# A minibinder against an Oxalobacteraceae CHRD domain-containing protein

The target was a CHRD domain-containing protein from Oxalobacteraceae, possibly a single domain of a longer chain. Its site combined strand residues, including Thr61, His64 and His114, with loop residues such as Val28, Pro75, Val76, Thr116, Pro119 and Ala120.

Target sequence: MTGCGMMEKVGLGGSKPTTTTLSGANEVPAVTTKASGKSTITVADDRTVSGSVIIDDMVATAAHIHRGASGQNGPVMIPLSKTSDKVFSVPANTRLTDAQYADYKAGNLYVNVHSTAHPAGEIRVQLKP

Starting binder, 86 residues: SNSMAETLRFIRKEMKKMIKKIANTEYSEEEFILLAELYLRVLRKKAGLKPVPKRRLRRILKRYYKKYLKERKKYLEEQKKKKQQQ

The predicted pose of the binder on its target:
Amino acid sequence: MTGCGMMEKVGLGGSKPTTTTLSGANEVPAVTTKASGKSTITVADDRTVSGSVIIDDMVATAAHIHRGASGQNGPVMIPLSKTSDKVFSVPANTRLTDAQYADYKAGNLYVNVHSTAHPAGEIRVQLKP
Amino acid sequence: SNSMAETLRFIRKEMKKMIKKIANTEYSEEEFILLAELYLRVLRKKAGLKPVPKRRLRRILKRYYKKYLKERKKYLEEQKKKKQQQ
Repeated sequence: MTGCGMMEKVGLGGSKPTTTTLSGANEVPAVTTKASGKSTITVADDRTVSGSVIIDDMVATAAHIHRGASGQNGPVMIPLSKTSDKVFSVPANTRLTDAQYADYKAGNLYVNVHSTAHPAGEIRVQLKP
Repeated sequence: SNSMAETLRFIRKEMKKMIKKIANTEYSEEEFILLAELYLRVLRKKAGLKPVPKRRLRRILKRYYKKYLKERKKYLEEQKKKKQQQ
């Protein structure tokens, strides 16, 4: 297909992953679990945060965005709202401060989901800039 | 017939476990209380236990936040010792 160069550059130049996968392997310490999740959490250039985490195979109690590098645990930054039995969402009108956005750009924000079996967190993923 | 006493015993049992498990993460008092309320609500409903009044539960959880801070201190000291042994 000789004409796809325009489609490849225009359509993909601005595209970014729309989902990431939460797993127990990303927790600190790692959690052995069959639970999984998908995140559509997006941080826009104007620092607005939107999106959700959808979970499977766990009894979830809470979800948060935390400040922390991969391999570290850090404080709660943004509590997510439970919007259905298996969905936790970023609250409306959520915007990062400049310092929080710098942490995001450095890969130092993560989302995780807490459960009755794992009250410190069962599944986790870093937010990808 | 049963009761608040049964639910209070349940809360104490579960909170003793929870504070040790979450000691690897820093929480403010309000963040801890909200996390614990959600944790206990799910477990209490699964156990078929009646709730305690919210004001009473919050007072209990404030006492457990102080216990959580002690567990957090122990955790941090153990991490410091592990780094020194590496």

The binder's first helix lay against the target's Pro119 and Ala120, the following loop reached Val28 and Val76, and its second helix ran across Val76, His114, Thr61, Thr116 and Val59. All structures and binding effects described here were computed, and none was measured. Each variant was compared with the parent sequence, meaning the best design up to that point.

## The Pro119 contact and the ends of helix 2

The first variant combined K21Y and K46Q. The binder's Lys21 had rested on the target's Pro119, and its Lys46 on Val59. The predicted loss was large. No reliable binding arrangement emerged, and the loss could not be assigned to either replacement.

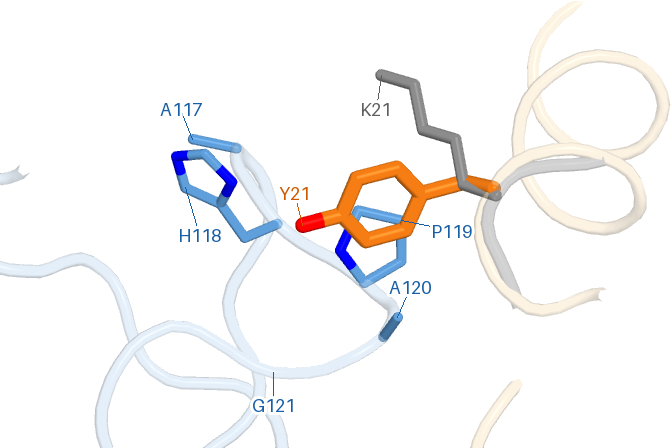
K21Y laid onto the earlier design's pose near target Ala117 to Gly121, with the old side chain gray, the new one orange and target residues blue. In every panel, a dashed line is a polar contact in that particular model; a bond that most other predictions lack is treated as absent in the text.

K21Q alone exchanged the lysine on Pro119 for a neutral amide. The modelled interaction was essentially unchanged, and the starting design remained the parent sequence. Gln21 still lay against the proline, suggesting that the contact used the side chain's methylene groups and did not need its charge.

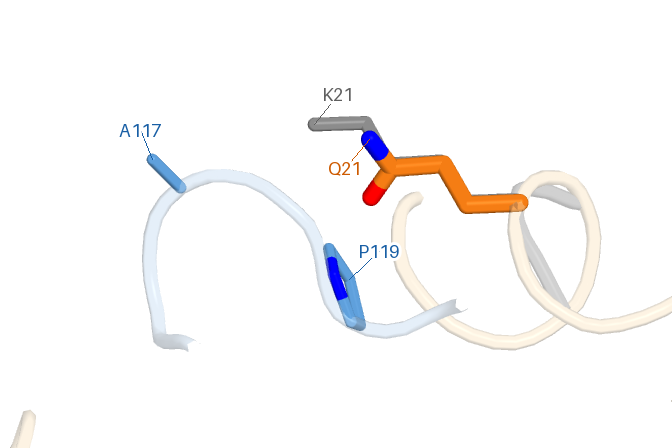
K21Q beside target Ala117 and Pro119.

K21Q was then paired with E31N, which replaced a helix 2 glutamate touching the target's Val76. This variant ranked better and became the parent sequence. Gln21 and Asn31 kept the contacts with Pro119 and Val76. Since K21Q alone had made no difference, E31N was the likelier contributor, perhaps because a short neutral amide is easier than a carboxylate to place beside valine.

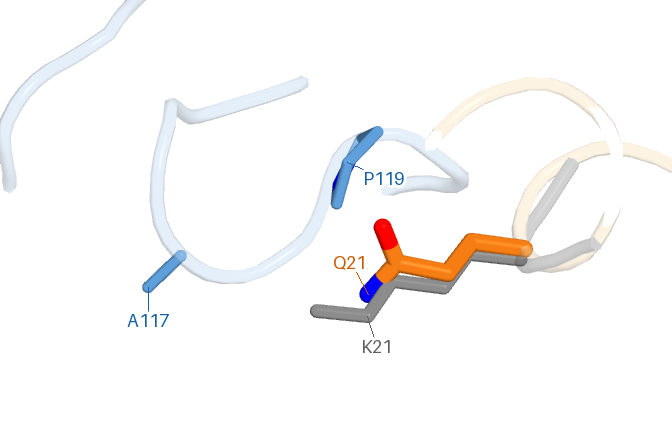
K21Q, from the variant also carrying E31N, near target Ala117 and Pro119.

Q21R put arginine in place of the glutamine on Pro119. The modelled interaction got much weaker. Arg21 still touched the proline, so no lost contact explained it. Lysine had been tolerated, which pointed to the broad guanidinium group more than to positive charge.

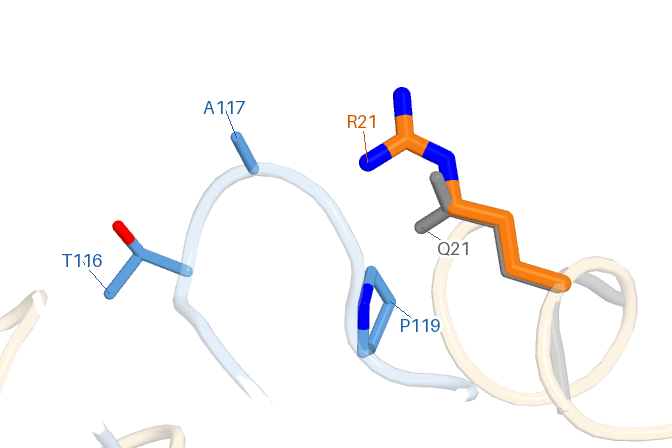
Q21R with target Thr116, Ala117 and Pro119.

E26M and K46F made two charged positions hydrophobic. The binder's Glu26 had lain against the target's Pro75, while Lys46 now only grazed Val59. The pair was expected to hurt badly. The complex could not be placed with confidence, leaving each replacement's share unknown.

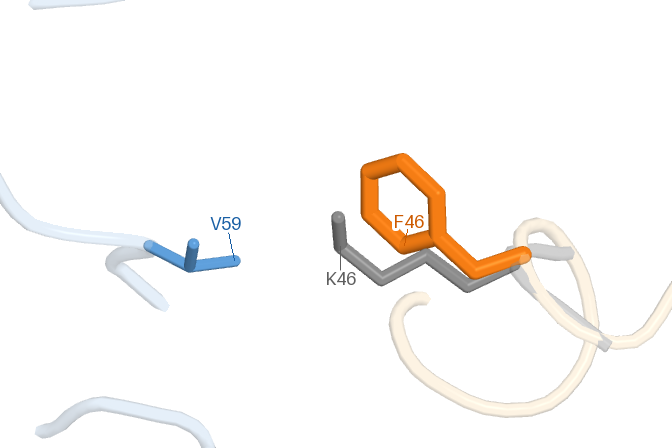
K46F laid onto the earlier design's pose beside target Val59.

## The binder's loop and the His114 contact

N24Q and Y27L both altered the loop after helix 1, where Asn24 had hydrogen-bonded to the backbone of the target's Val28 and Tyr27 had covered Val76. The variant ranked far worse and gave no trustworthy model of the complex. A longer amide might have misplaced the hydrogen bond, or leucine might have been a poor substitute for the ring, but these effects were not separated.

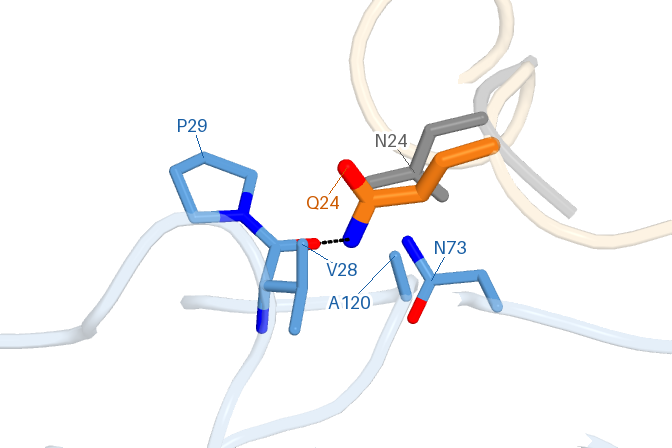
N24Q among target Val28, Pro29, Asn73 and Ala120.

L35Y introduced an aromatic ring where the binder's Leu35 had sat against the target's His114. This was computed to be strongly unfavorable. No dependable pose was found, possibly because tyrosine was too large for a space in the middle of the interface.

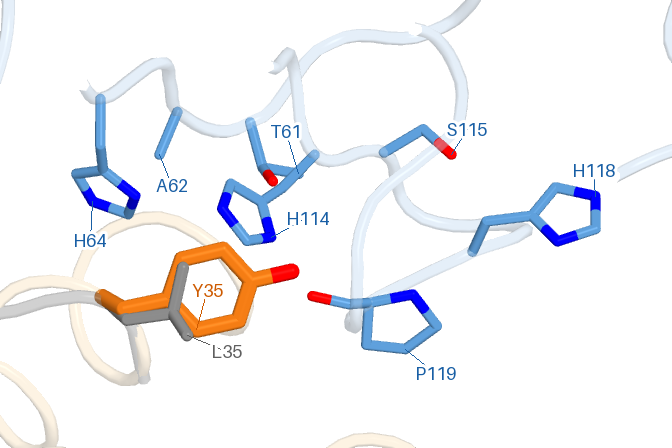
L35Y laid onto the earlier design's pose near target Thr61, His64, His114 and Pro119.

L35N gave the same His114 contact a small polar side chain. A large predicted loss followed, again without a convincing pose. Bulk could not explain this one, so the two results together suggested a need for both leucine's shape and its nonpolar surface.

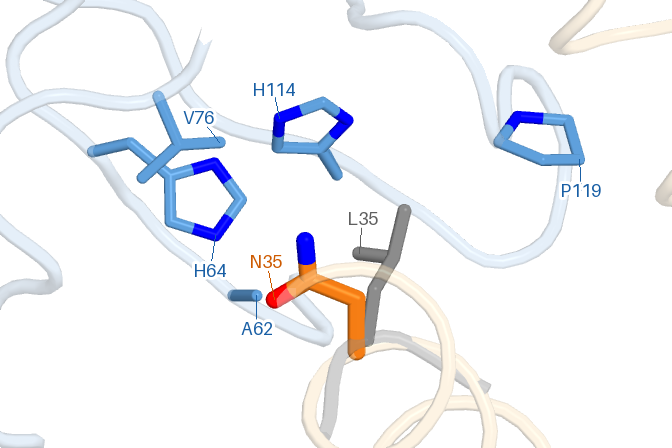
L35N laid onto the earlier design's pose near target Ala62, His64, Val76 and His114.

## The edges of the site and helix 1

K46E reversed the charge of the lysine that brushed the target's Val59. It ranked far worse, and the binder's placement became uncertain. Such a marginal contact did not account for the loss. All three variants lacking Lys46 had lost a clear pose, hinting at a role in overall electrostatics or the binder's own structure, although only this one isolated the position.

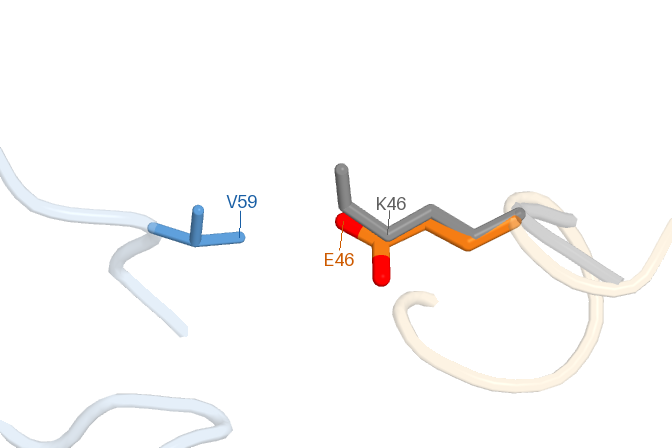
K46E laid onto the earlier design's pose beside target Val59.

N24L replaced the loop amide that bonded to the target's Val28 backbone with a hydrocarbon of similar size. The modelled interaction got weaker. Leu24 lay against Asn73 and Ala120 instead, but its side chain could not form a hydrogen bond, and the new packing apparently did not compensate.

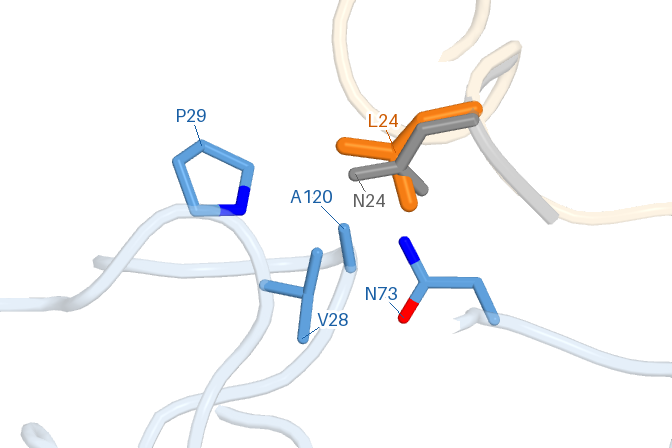
N24L among target Val28, Pro29, Asn73 and Ala120.

Q21W offered the target's Pro119 an indole in place of glutamine. The replacement was expected to hurt, though less than arginine. Trp21 retained the contact. Aromatic rings often stack well on proline, but this position seemed to prefer slender, flexible side chains to those with broad, flat ends.

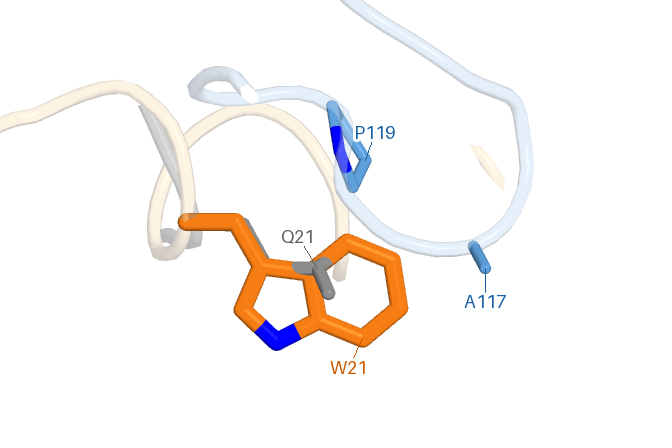
Q21W beside target Ala117 and Pro119.

M18L changed another helix 1 residue that touched Pro119. The result was a large predicted loss. Leu18 still reached the proline, so the contacts gave no clear explanation. Unbranched methionine may have fitted against the ring, or within the binder, in a way that leucine could not.

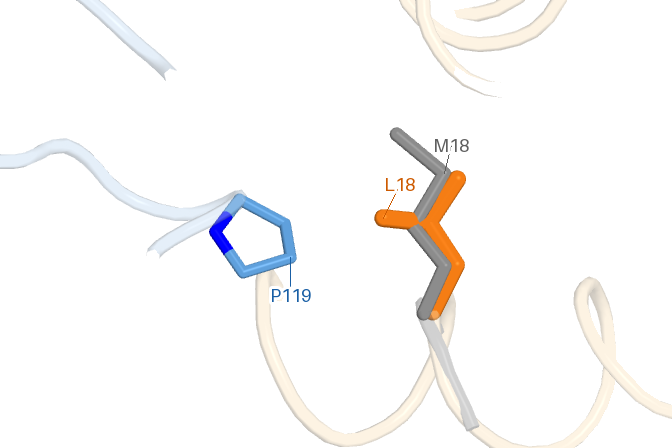
M18L beside target Pro119.

## Helix 2 over the strands, and the neighboring loop

L34E placed a charge on helix 2 where leucine had made no consistent contact with the target. It was computed to be favorable and joined K21Q and E31N in the parent sequence. Glu34 had no regular partner on the target either. The benefit may have been indirect, perhaps from making an exposed hydrophobic position polar.

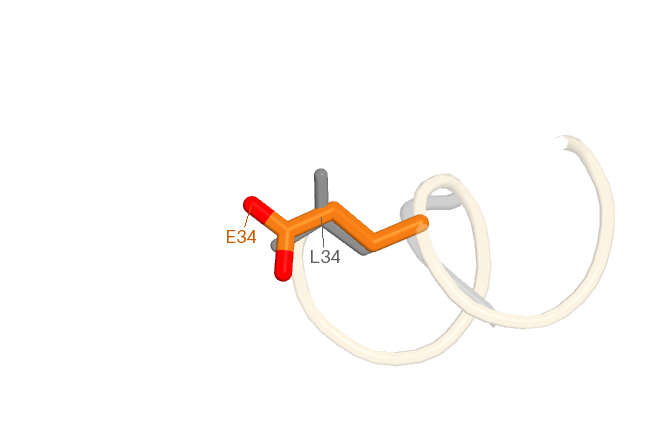
L34E, with no target residue close enough to be drawn.

Y39P removed a binder ring that had touched the target's Thr116 and Pro119. The variant ranked about level with the parent sequence and was not kept. Pro39 contacted Thr61 and Thr116, while the binder's Leu38 gained a contact with Thr61 and Val42 lost one. This rearrangement may have offset the missing ring, though the tolerance was surprising because proline usually strains a helix.

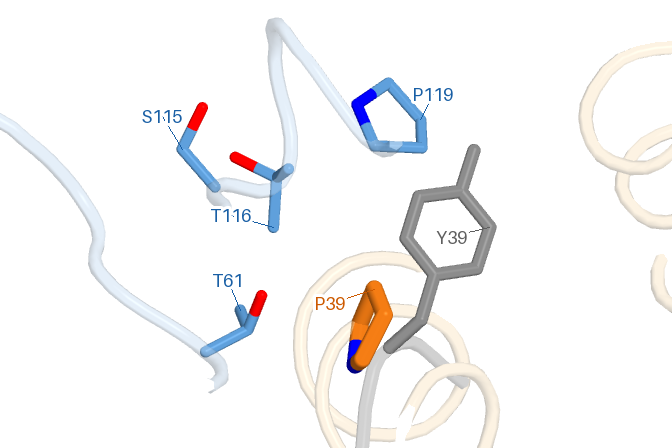
Y39P with target Thr61, Ser115, Thr116 and Pro119.

Y27F took the hydroxyl off the loop tyrosine covering the target's Val76. There was no appreciable predicted change, and tyrosine stayed. Phe27 held the same contact, and the binder's Leu38 again settled against Thr61. The ring appeared sufficient for this nonpolar patch.

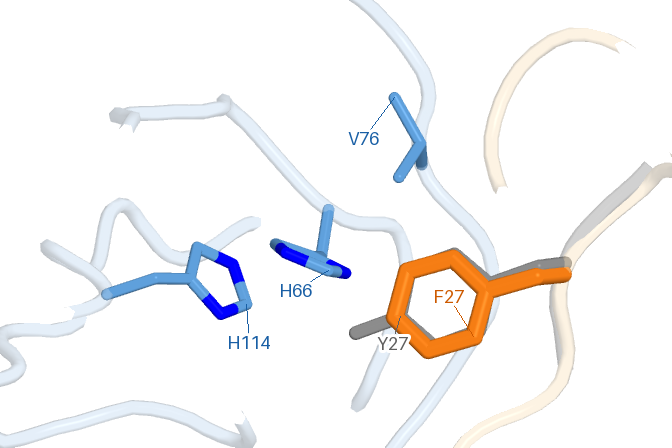
Y27F near target His66, Val76 and His114.

L38G removed a side chain that, in the parent sequence, only skimmed the target's Thr61 and Ala62. The modelled interaction got stronger, and the replacement was carried forward. Gly38 made only slight contact with Thr61, but one helical turn away Glu34 now hydrogen-bonded to the target's His64. Losing the bulk may have let the helix sit more comfortably against the strands, despite glycine's low helix propensity.

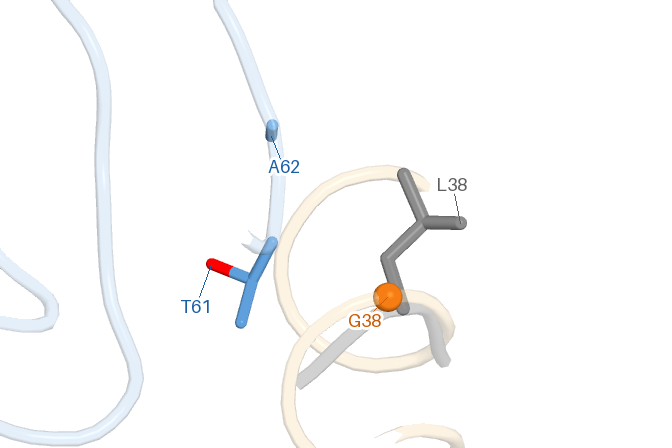
L38G opposite target Thr61 and Ala62.

E34Q neutralized the glutamate bonded to the target's His64. It was predicted neither to help nor to hurt, so Glu34 remained. Gln34 lost the bond and merely brushed Pro79. Neither the charge nor that hydrogen bond therefore seemed essential, which made the bond a doubtful explanation for the gain from L38G.

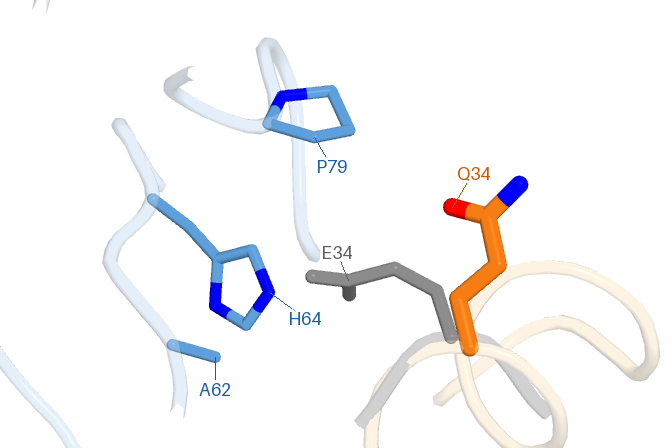
E34Q near target Ala62, His64 and Pro79.

Y39F was combined with Y64H. The binder's Tyr39 had touched Thr116 and Pro119, while its own Tyr64, in helix 3, had no persistent contact with the target. The pair ranked much like the parent sequence and was not adopted. Phe39 preserved both contacts and the binder's new histidine made no lasting ones, consistent with a dispensable hydroxyl at position 39.

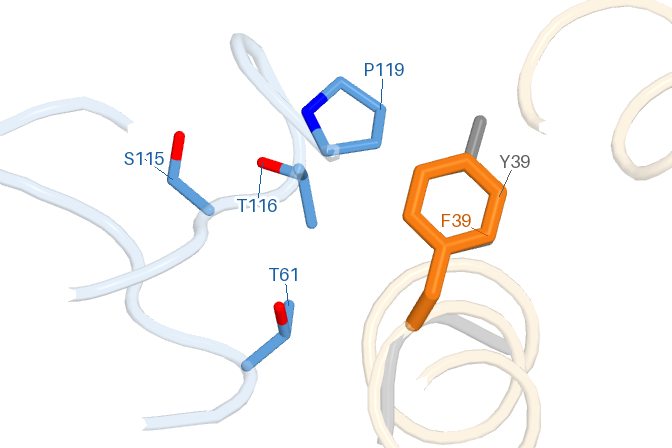
Y39F with target Thr61, Ser115, Thr116 and Pro119.

E26A shortened the loop glutamate lying on the target's Pro75. The modelled interaction held steady, and the parent sequence was retained. Ala26 no longer engaged the target, but the binder's Ala23 and Asn24 both met Asn73, with Asn24 moving its hydrogen bond from the Val28 backbone to that of Asn73. Met18 lost Pro119 and Ile22 lost Ala120. The binder appeared to have traded one set of contacts for a comparable one.

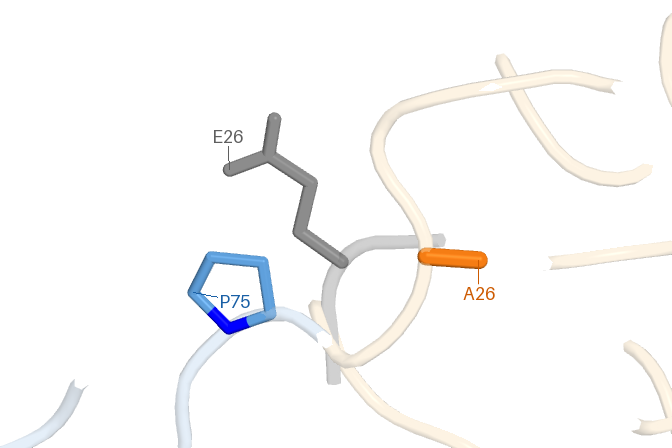
E26A beside target Pro75.

## The interface as a whole

The best design carried K21Q, E31N, L34E and L38G. It ranked far better than the starting binder, and its interface was predicted with confidence.

Final binder: SNSMAETLRFIRKEMKKMIKQIANTEYSEENFIELAEGYLRVLRKKAGLKPVPKRRLRRILKRYYKKYLKERKKYLEEQKKKKQQQ

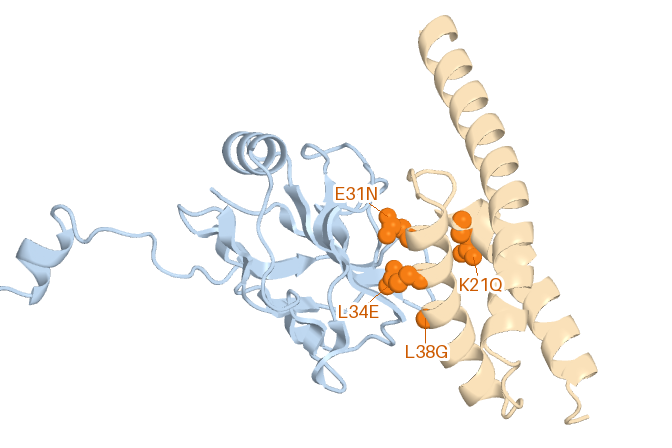
The whole final complex, with the target pale blue, the binder pale orange and side chains that differ from the start shown as orange spheres.

The predictions favored a largely nonpolar interface with closely fitting side chains. Leucine at binder position 35 suited the target's His114, where both a larger ring and a small amide were strongly disfavored. Around Pro119, they favored methionine over leucine at 18, and glutamine or lysine over arginine or tryptophan at 21. The binder's Ile22, Val42 and Leu43 completed the packing against Pro119, Ala120, Thr61 and Thr116, but were never varied.

In the binder's loop, the models preferred Asn24, able to hydrogen-bond to the target backbone, over leucine. Val76 accepted either tyrosine or phenylalanine at 27, and probably preferred asparagine to glutamate at 31. Along helix 2, the favored choices were a polar residue at 34 and glycine rather than leucine at 38, while positions 26 and 39 were forgiving of the single replacements tried. Lys46 was best left in place, and its charge reversal avoided, even though it hardly touched the target.